Mutational analysis of a minibinder against a DUF4440 domain-containing protein

The site on this gammaproteobacterial DUF4440 domain-containing protein posed a mixed chemical problem. A binder had to accommodate a partly nonpolar helix, strands bearing aromatic and charged side chains, and loops presenting arginines and exposed backbone groups. All structures and binding outcomes described here were computed, and none was measured.

Target sequence: MTDLLQHLRTLEAELHHPGVACSGERLAQLLHPQFHEVGRSGRRYDRDTVIAHLAQARGPTALAAQDYVLQALGPDCALLCYQSLHREGDGTQTALRASIWRRTPQGWQLFYHQGTAVPR

Starting minibinder: PSMSAEELKEEARRLLKFVRAEPRLSDSQKRVIERIIAEILRSKDVEEIRKKVRRVYDLIELALNDY

This is the structural model for those sequences.
């Protein structure tokens, strides 16, 4: 596993599991100014909405992540793919996740995220 | 398709009641959404109101269904 894979996996996990808190200031550092995401439903969310949502997330989420794979798309661009799992009722819902991270003068920033629900 | 400012404020008031009663939202999630609703209710700018109502809907959807 490359040092970059470990680094981006850590940053991705910070967004999923803010622990004590992921401040709005930290989120603004991690999310690219042009960031947006597509949720499992196909709904699009802009950067400000995602920051507002993540800034008040506290404690563990029902979402766990595994099977990370990284592809460098250039010296300053990487695609991070993984599986997420979350509990819903008596079952586990799986989604395939894709994140595009870009290296900028401010560090690596999440440029795009997409979740795709996996049928049971 | 377009709602008036007063229609959007009535929608925000309905969303406020929903948010206050929803146990799946954390106290901090409720607080952020309530702050945005207060901004909606005091605004005179239809475009600001429209954007913020959409943002309230998006925040609820992210919290409950689309994480």
């Amino acid at each position: 596993m490359t040092d970059l894979l470990q680094h981006l996996r850590t940053l991705e996990a910070e967004l999923h599991h803010p622990g004590v808190a992921c401040s709005g200031e930290r989120l603004a550092q991690l999310l690219h100014p042009q960031f947006h995401e597509v949720g499992r439903s196909g709904r699009r969310y802009d950067r400000d909405t995602v920051i507002a949502h993540l800034a008040q997330a506290r404690g563990p989420t029902a979402l766990a992540a595994q099977d990370y794979v990284l592809q460098a798309l250039g010296p300053d661009c990487a695609l991070l793919c993984y599986q997420s799992l979350h509990r819903e009722g008596d079952g586990t819902q799986t989604a395939l996740r894709a994140s595009i991270w870009r290296r900028t003068p401010q560090g690596w920033q999440l440029f795009y995220h997409q979740g795709t629900a996996v049928p049971r | 398709p377009s709602m008036s400012a007063e229609e959007l404020k009535e929608e925000a008031r309905r969303l406020l009641k929903f948010v206050r009663a929803e146990p799946r939202l954390s106290d901090s999630q409720k607080r952020v959404i309530e702050r945005i609703i207060a901004e909606i209710l005091r605004s005179k700018d239809v475009e600001e109101i429209r954007k913020k109502v959409r943002r309230v809907y998006d925040l609820i959807e992210l919290a409950l269904n689309d994480y």

The 67-residue binder met the target through its second and third helices and its C-terminal tail. Each variant was built from and compared with the template, the best design up to that point. All mutations refer to the binder.

The first variant combined p.Val32Tyr, at a helix 2 residue lying against target Gln56, with p.Tyr67Phe, at the terminal residue, which touched target His86 and hydrogen-bonded through its backbone to Arg40 and Arg97. It ranked better and became the template. Tyr32 covered target Ala52 as well as Gln56, while Phe67 met Leu63 and His86 and kept the Arg97 bond. Broader nonpolar contact may have helped at either position.

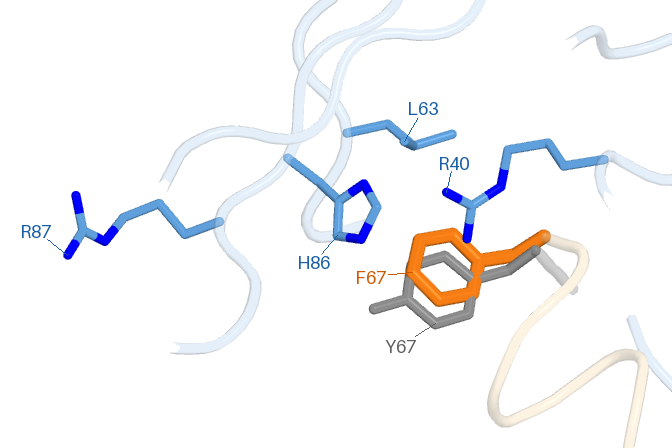
The p.Tyr67Phe site, with the old side chain in gray, the new one in orange and target Arg40, Leu63, His86 and Arg87 in blue. The close-ups each come from a single predicted structure, whose polar contacts are dashed; only those that persist from model to model count as bonds in the text.

In helix 3, p.Leu59Ile altered a residue resting on target Thr49, Ala52 and His53, and p.Glu61Met one beside target Arg43. The pair was expected to reduce affinity greatly. Ile59 only grazed those partners, whereas Met61 still reached Arg43. Looser packing or the loss of a negative charge near arginine could have been responsible.

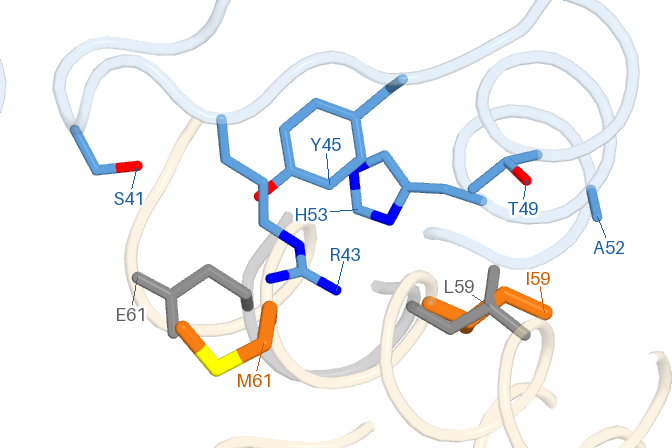
Mutations p.Leu59Ile and p.Glu61Met with target Arg43, Tyr45, Thr49, Ala52 and His53.

Another variant carried p.Gln29Met, p.Asp58Asn, p.Leu59His and p.Leu62Val. Gln29 had touched target Gln56, Asp58 had formed a salt bridge with target Arg43, and the leucines had covered the target helix, with Leu62 also reaching Tyr45. It ranked far worse, and no reliable complex was obtained. Removing a charge while disturbing both leucines plausibly undermined helix 3 docking.

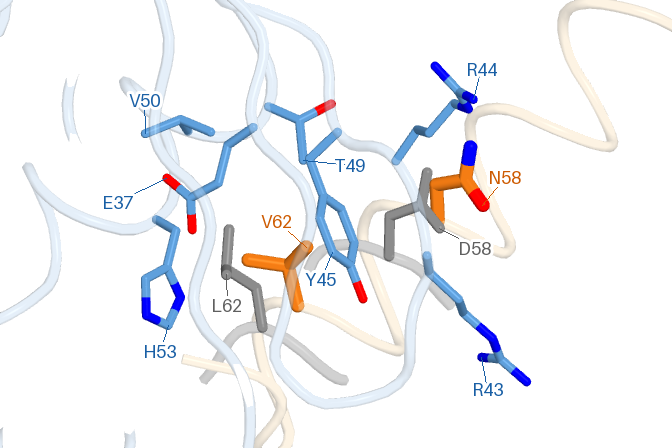
Mutations p.Leu62Val and p.Asp58Asn with target Arg43, Tyr45, Val50 and His53.

The mutations p.Leu59Lys and p.Phe67Val replaced the leucine on target Thr49, Ala52 and His53 and the ring against target Leu63 and His86. A much weaker binder was expected. Its position on the target was uncertain, so the cost of placing a charge in a packed site remained only a possible explanation.

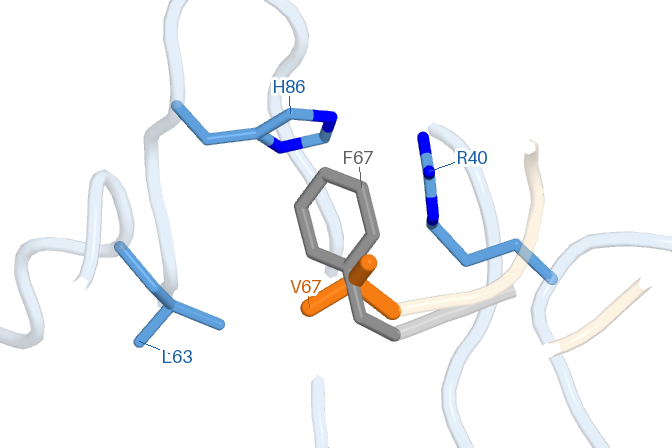
Mutation p.Phe67Val with target Arg40, Leu63 and His86.

Loop residue Ser26, which scarcely reached target Gln56, was changed by p.Ser26Gln, while p.Phe67Gln removed the ring from target Leu63 and His86. Together they were expected to enhance affinity, and both were carried forward. Gln26 lay against target Ala57 and Arg58 and hydrogen-bonded to the Arg58 backbone, and the Gln67 backbone bonded to target Arg40 and Arg97. These polar contacts apparently made up for the lost ring.

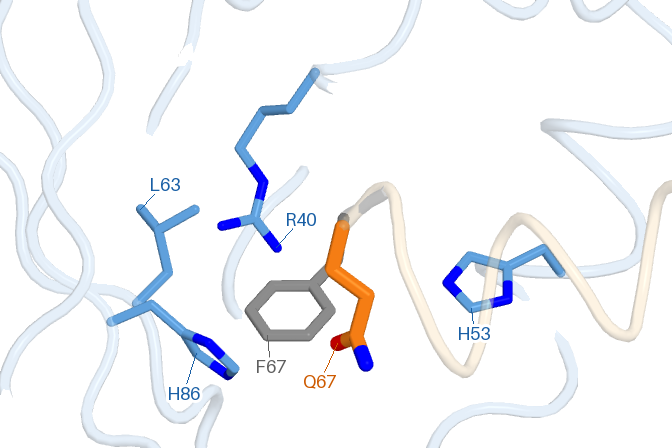
Mutation p.Phe67Gln with target Arg40, His53, Leu63 and His86.

Near the end of helix 3, p.Leu62Phe enlarged the residue on target Tyr45, Val50 and His53, and p.Asn65Asp charged one whose backbone bonded to target Arg40. This variant ranked worse. Phe62 additionally reached target Glu37, and Asp65 bonded to target Arg40, Ser41 and Tyr45, as binder Asp66 had in the template. Binder Leu59 lost target Thr49, suggesting that the added contacts came with a less favorable seating of the helix.

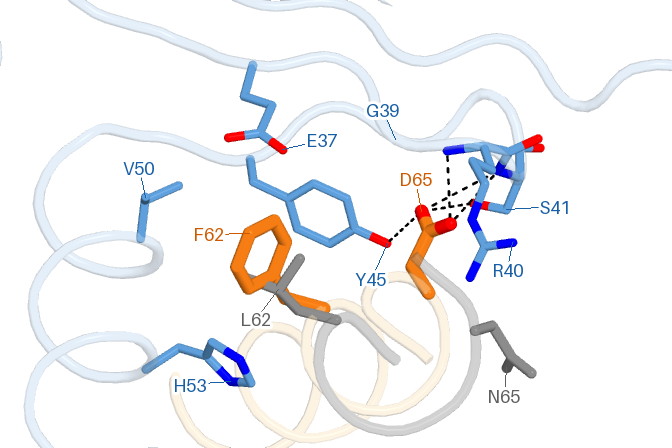
Mutations p.Leu62Phe and p.Asn65Asp with target Glu37, Arg40, Ser41, Tyr45, Val50 and His53.

With p.Ser28Pro and p.Gln67Ser, the changes fell on a helix 2 serine bonded to the target Gln56 backbone and on the terminal residue bonded to target Arg40 and Arg97. The ranking was essentially unchanged, and the template was retained. Pro28 lost the hydrogen bond, while Ser67 kept its backbone bonds and added one to target His53. Loss and gain may have cancelled.

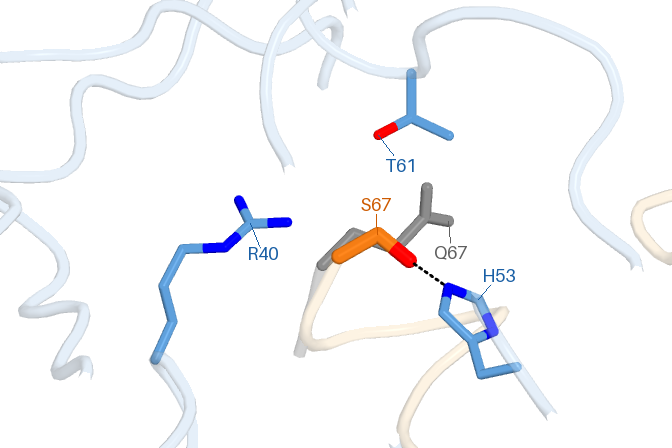
Mutation p.Gln67Ser with target Arg40, His53 and Thr61.

The pair p.Gln26Pro and p.Ser28Gly replaced the residues hydrogen-bonded to the backbone of target Arg58 and Gln56, respectively. It was expected to reduce affinity. Pro26 made no persistent contact and Gly28 only brushed Gln56. Neither offers a side-chain donor, which probably loosened this edge despite a new bond from binder Gln29 to target His53.

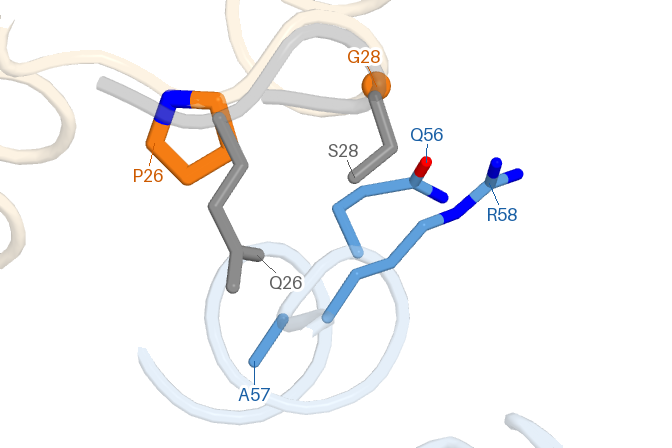
Mutations p.Gln26Pro and p.Ser28Gly with target Gln56, Ala57 and Arg58.

A further variant combined p.Gln26Asn, p.Glu61Gln, p.Leu62Gln and p.Asp66Glu. The original residues had contacted, in order, target Ala57 and Arg58; Arg43 and Tyr45; Tyr45, Val50 and His53; and Gly39 through Ser41 plus Tyr45. It was expected to be a far weaker binder. No dependable binding mode emerged. A polar residue at 62 or an overlong acid at 66 could have contributed, but neither was isolated.

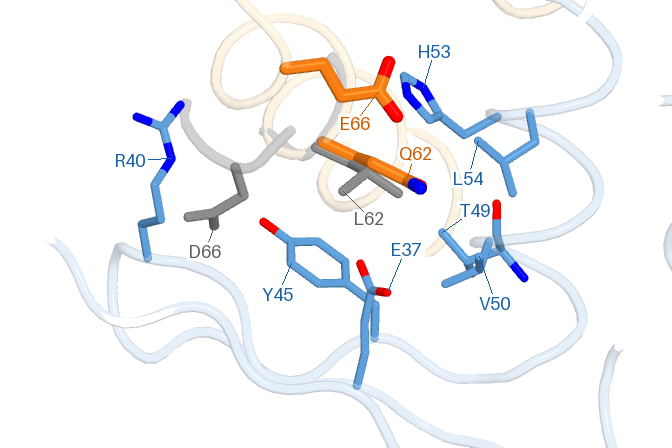
Mutations p.Asp66Glu and p.Leu62Gln, laid onto the template's pose, with target Arg40, Tyr45, Val50 and His53.

In the tail, p.Asp66Val and p.Gln67Asn were introduced together. Asp66 had hydrogen-bonded to the backbone of target Arg40 and Ser41 and to the Ser41 and Tyr45 side chains, and the Gln67 backbone to target Arg40 and Arg97. The result ranked much worse. Asn67 bonded to target Glu37 and Arg97, but Val66 made only glancing contacts. A valine side chain cannot accept hydrogen bonds, which likely left the tail unanchored.

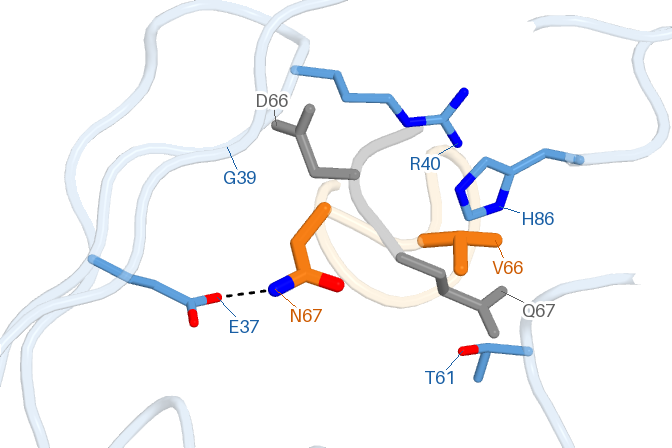
Mutations p.Asp66Val and p.Gln67Asn, with the template laid onto the new pose, near target Glu37, Gly39, Arg40 and His86.

The set p.Met3Leu, p.Gln29Met, p.Arg55Tyr and p.Gln67Ser spanned the binder. Met3 had no lasting target contact, Gln29 touched target Gln56, Arg55 touched target Asp48 and bonded to Thr49, and Gln67 held target Arg40 and Arg97 through its backbone. A stronger binder was expected, and this became the template. Leu3 stayed clear of the interface, Met29 covered target His53 and Gln56, Tyr55 rested on Thr49, and Ser67 added a bond to His53. The gain may have reflected fuller coverage of the target helix.

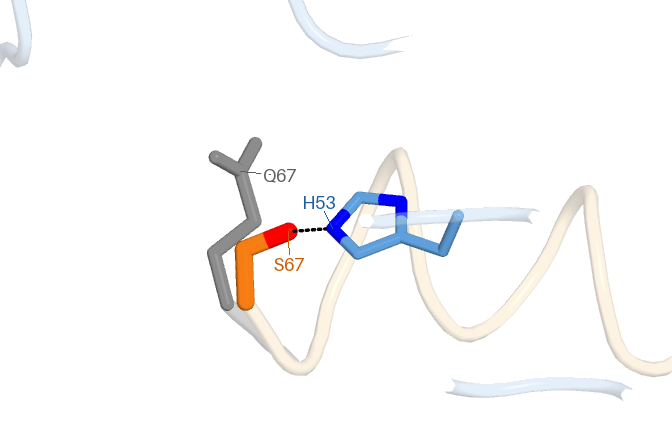
Mutation p.Gln67Ser with target His53.

Amides replaced two acids in p.Glu61Asn and p.Asp66Gln, the former beside target Arg43 and Tyr45 and the latter bonded to target Arg40, Ser41 and Tyr45. The variant ranked far worse. Asn61 kept its neighbors, but Gln66 engaged only Arg40, and binder Ser67 lost target His53. A longer, neutral side chain seemed a poor match for the loop.

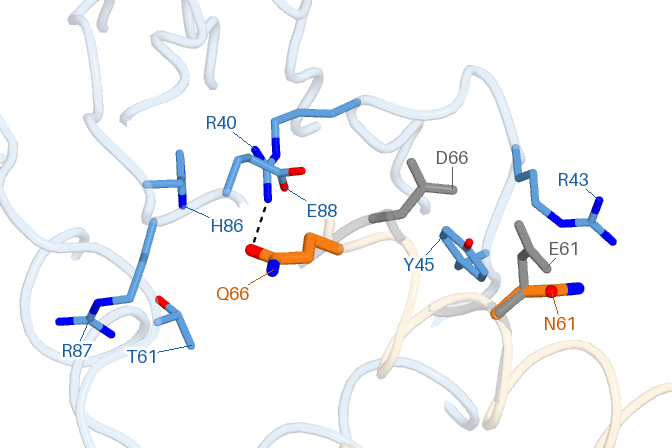
Mutations p.Asp66Gln and p.Glu61Asn with target Arg40, Arg43 and Tyr45.

The reversion p.Tyr55Arg removed the ring from target Thr49, and p.Ser67Gly trimmed the residue bonded to target Arg40, Arg97 and His53. This combination was expected to reduce affinity. Arg55 touched target Asp48 instead, and Gly67 retained only the Arg40 bond. Either lost packing or a looser terminus could explain the decline.

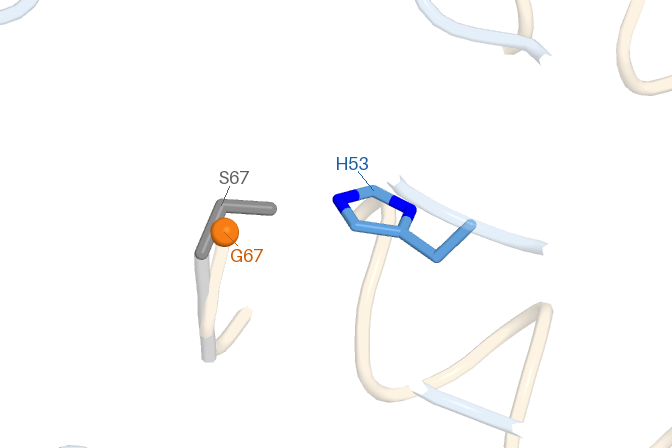
Mutation p.Ser67Gly with target His53.

The mutations p.Asn65Glu and p.Asp66Leu altered a residue now only marginally near target Arg40 and its neighbor bonded to target Arg40, Ser41 and Tyr45. The expected reduction in affinity was large. Glu65 took over those hydrogen bonds, Leu66 lay on target His53, and binder Ser67 lost His53 and Arg97. The loop evidently attracted a carboxylate, but supplying it from position 65 appeared to displace the tail.

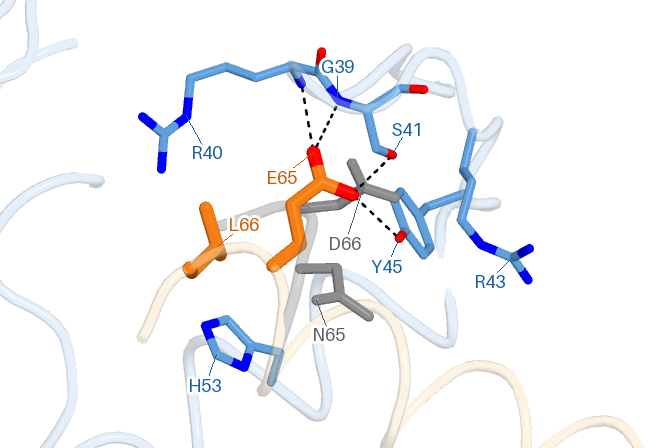
Mutations p.Asp66Leu and p.Asn65Glu, with the template laid onto the new pose, near target Gly39, Arg40, Ser41, Tyr45 and His53.

In another pairing, p.Glu61Trp put a large ring where glutamate met target Arg43 and Tyr45, and p.Asp66Asn neutralized the aspartate at the Arg40 loop. It ranked much worse. Trp61 bonded to target Ser41 and Tyr45, while Asn66 hardly reached Arg40. Because asparagine matches aspartate in size, charge may have mattered, although competition from tryptophan could not be excluded.

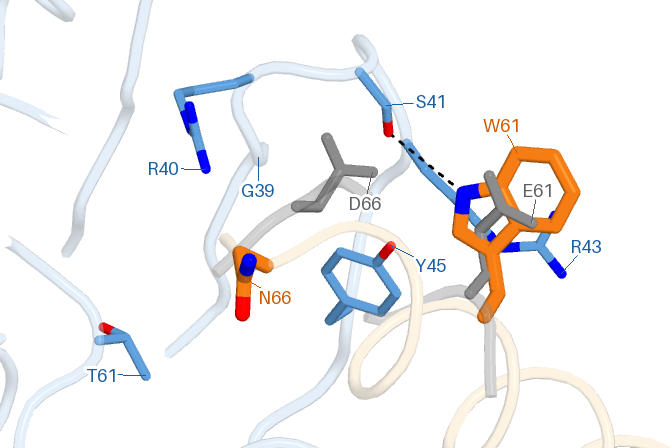
Mutations p.Asp66Asn and p.Glu61Trp with target Arg40, Ser41, Arg43 and Tyr45.

The mutation p.Tyr55Arg, at the contact with target Thr49, was also combined with p.Ser67Asp, at the residue bonded to target Arg40, Arg97 and His53. A weaker binder was expected. Arg55 made little contact, and Asp67 traded the serine's hydrogen bonds for a salt bridge with Arg40. That ion pair apparently did not offset the combined losses.

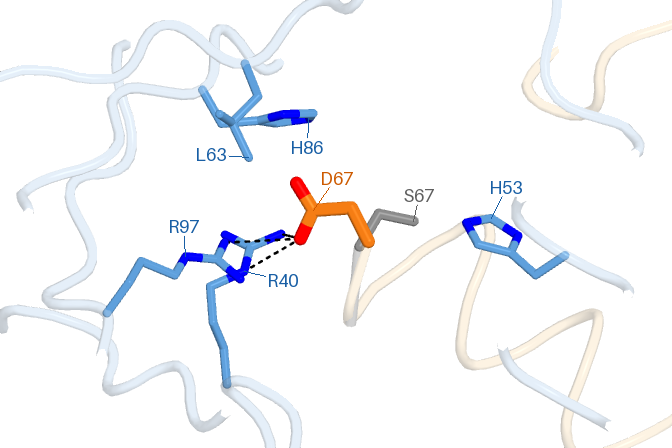
Mutation p.Ser67Asp with target Arg40, His53 and Arg97.

Two conservative mutations, p.Tyr55Phe and p.Leu59Ile, affected residues that both now rested on target Thr49. The variant ranked about the same and was not adopted. Phe55 spread over target Asp48, Thr49 and Ala52, and Ile59 touched Ala52. The tyrosine hydroxyl thus seemed dispensable. Isoleucine was tolerated here, so its earlier showing may have owed more to Met61 or to the different template.

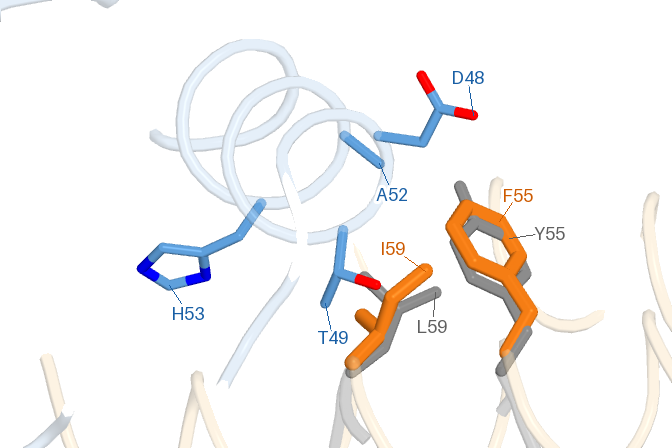
Mutations p.Tyr55Phe and p.Leu59Ile with target Asp48, Thr49, Ala52 and His53.

A variant with p.Met29Val, p.Leu62Met, p.Ala63Tyr and p.Asn65Gln changed the packing around target His53. Met29 had covered His53 and Gln56, and Leu62 had covered Tyr45, Thr49, Val50 and His53, whereas Ala63 and Asn65 only skimmed target His53 and Arg40, respectively. It was expected to be a much weaker binder and could not be placed reliably. Crowding by Tyr63 was conceivable, but no contacts were available to confirm it.

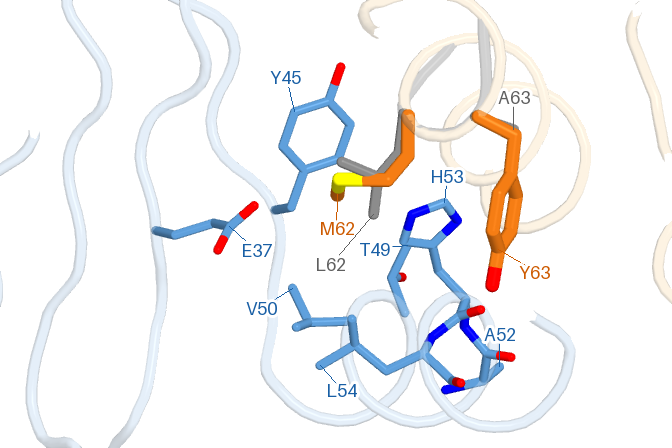
Mutations p.Leu62Met and p.Ala63Tyr, laid onto the template's pose, with target Tyr45, Thr49, Val50 and His53.

The best design overall carried p.Met3Leu, p.Ser26Gln, p.Gln29Met, p.Val32Tyr, p.Arg55Tyr and p.Tyr67Ser. It ranked far better than the starting design, and its interface was predicted with confidence.

Final sequence: PSLSAEELKEEARRLLKFVRAEPRLQDSMKRYIERIIAEILRSKDVEEIRKKVRYVYDLIELALNDS

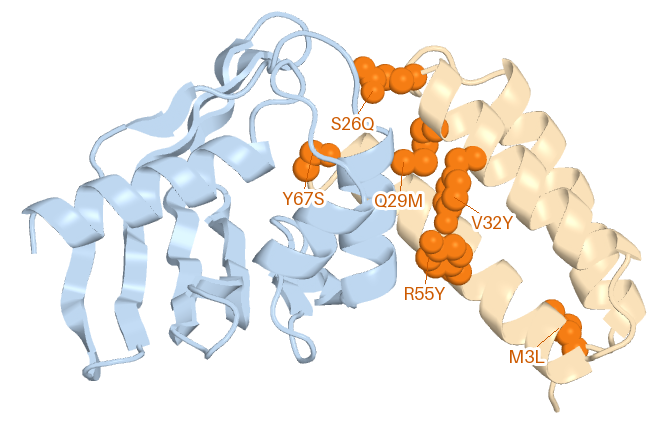
The final complex, with the target in pale blue, the binder in pale orange and side chains differing from the start as orange spheres.

The predictions favored a polar anchor beside a largely nonpolar face, although mutations always came in groups and individual roles were inferred. The anchor was binder Asp66, a short carboxylate bonded to target Arg40, Ser41 and Tyr45. Every variant replacing it ranked far worse, as did every variant replacing binder Glu61 beside target Arg43. Binder Asp58 also remained against target Tyr45.

Along the target helix from Thr49 to Gln56, the predictions favored leucine at binder position 62, an aliphatic residue at 59, an aromatic ring at 55, and Met29 and Tyr32 from helix 2. At the edges they favored hydrogen-bonding side chains, with binder Gln26 and Ser28 addressing the backbone of target Arg58 and Gln56. Position 67 was more tolerant, with serine reaching target His53 while its backbone held Arg40 and Arg97. The changes to avoid, on this computed evidence, were removing the acid at 61 or 66, adding a competing acid at 65, placing polar residues at 59 or 62, reshaping Leu62, and stripping the donors from 26 and 28 together.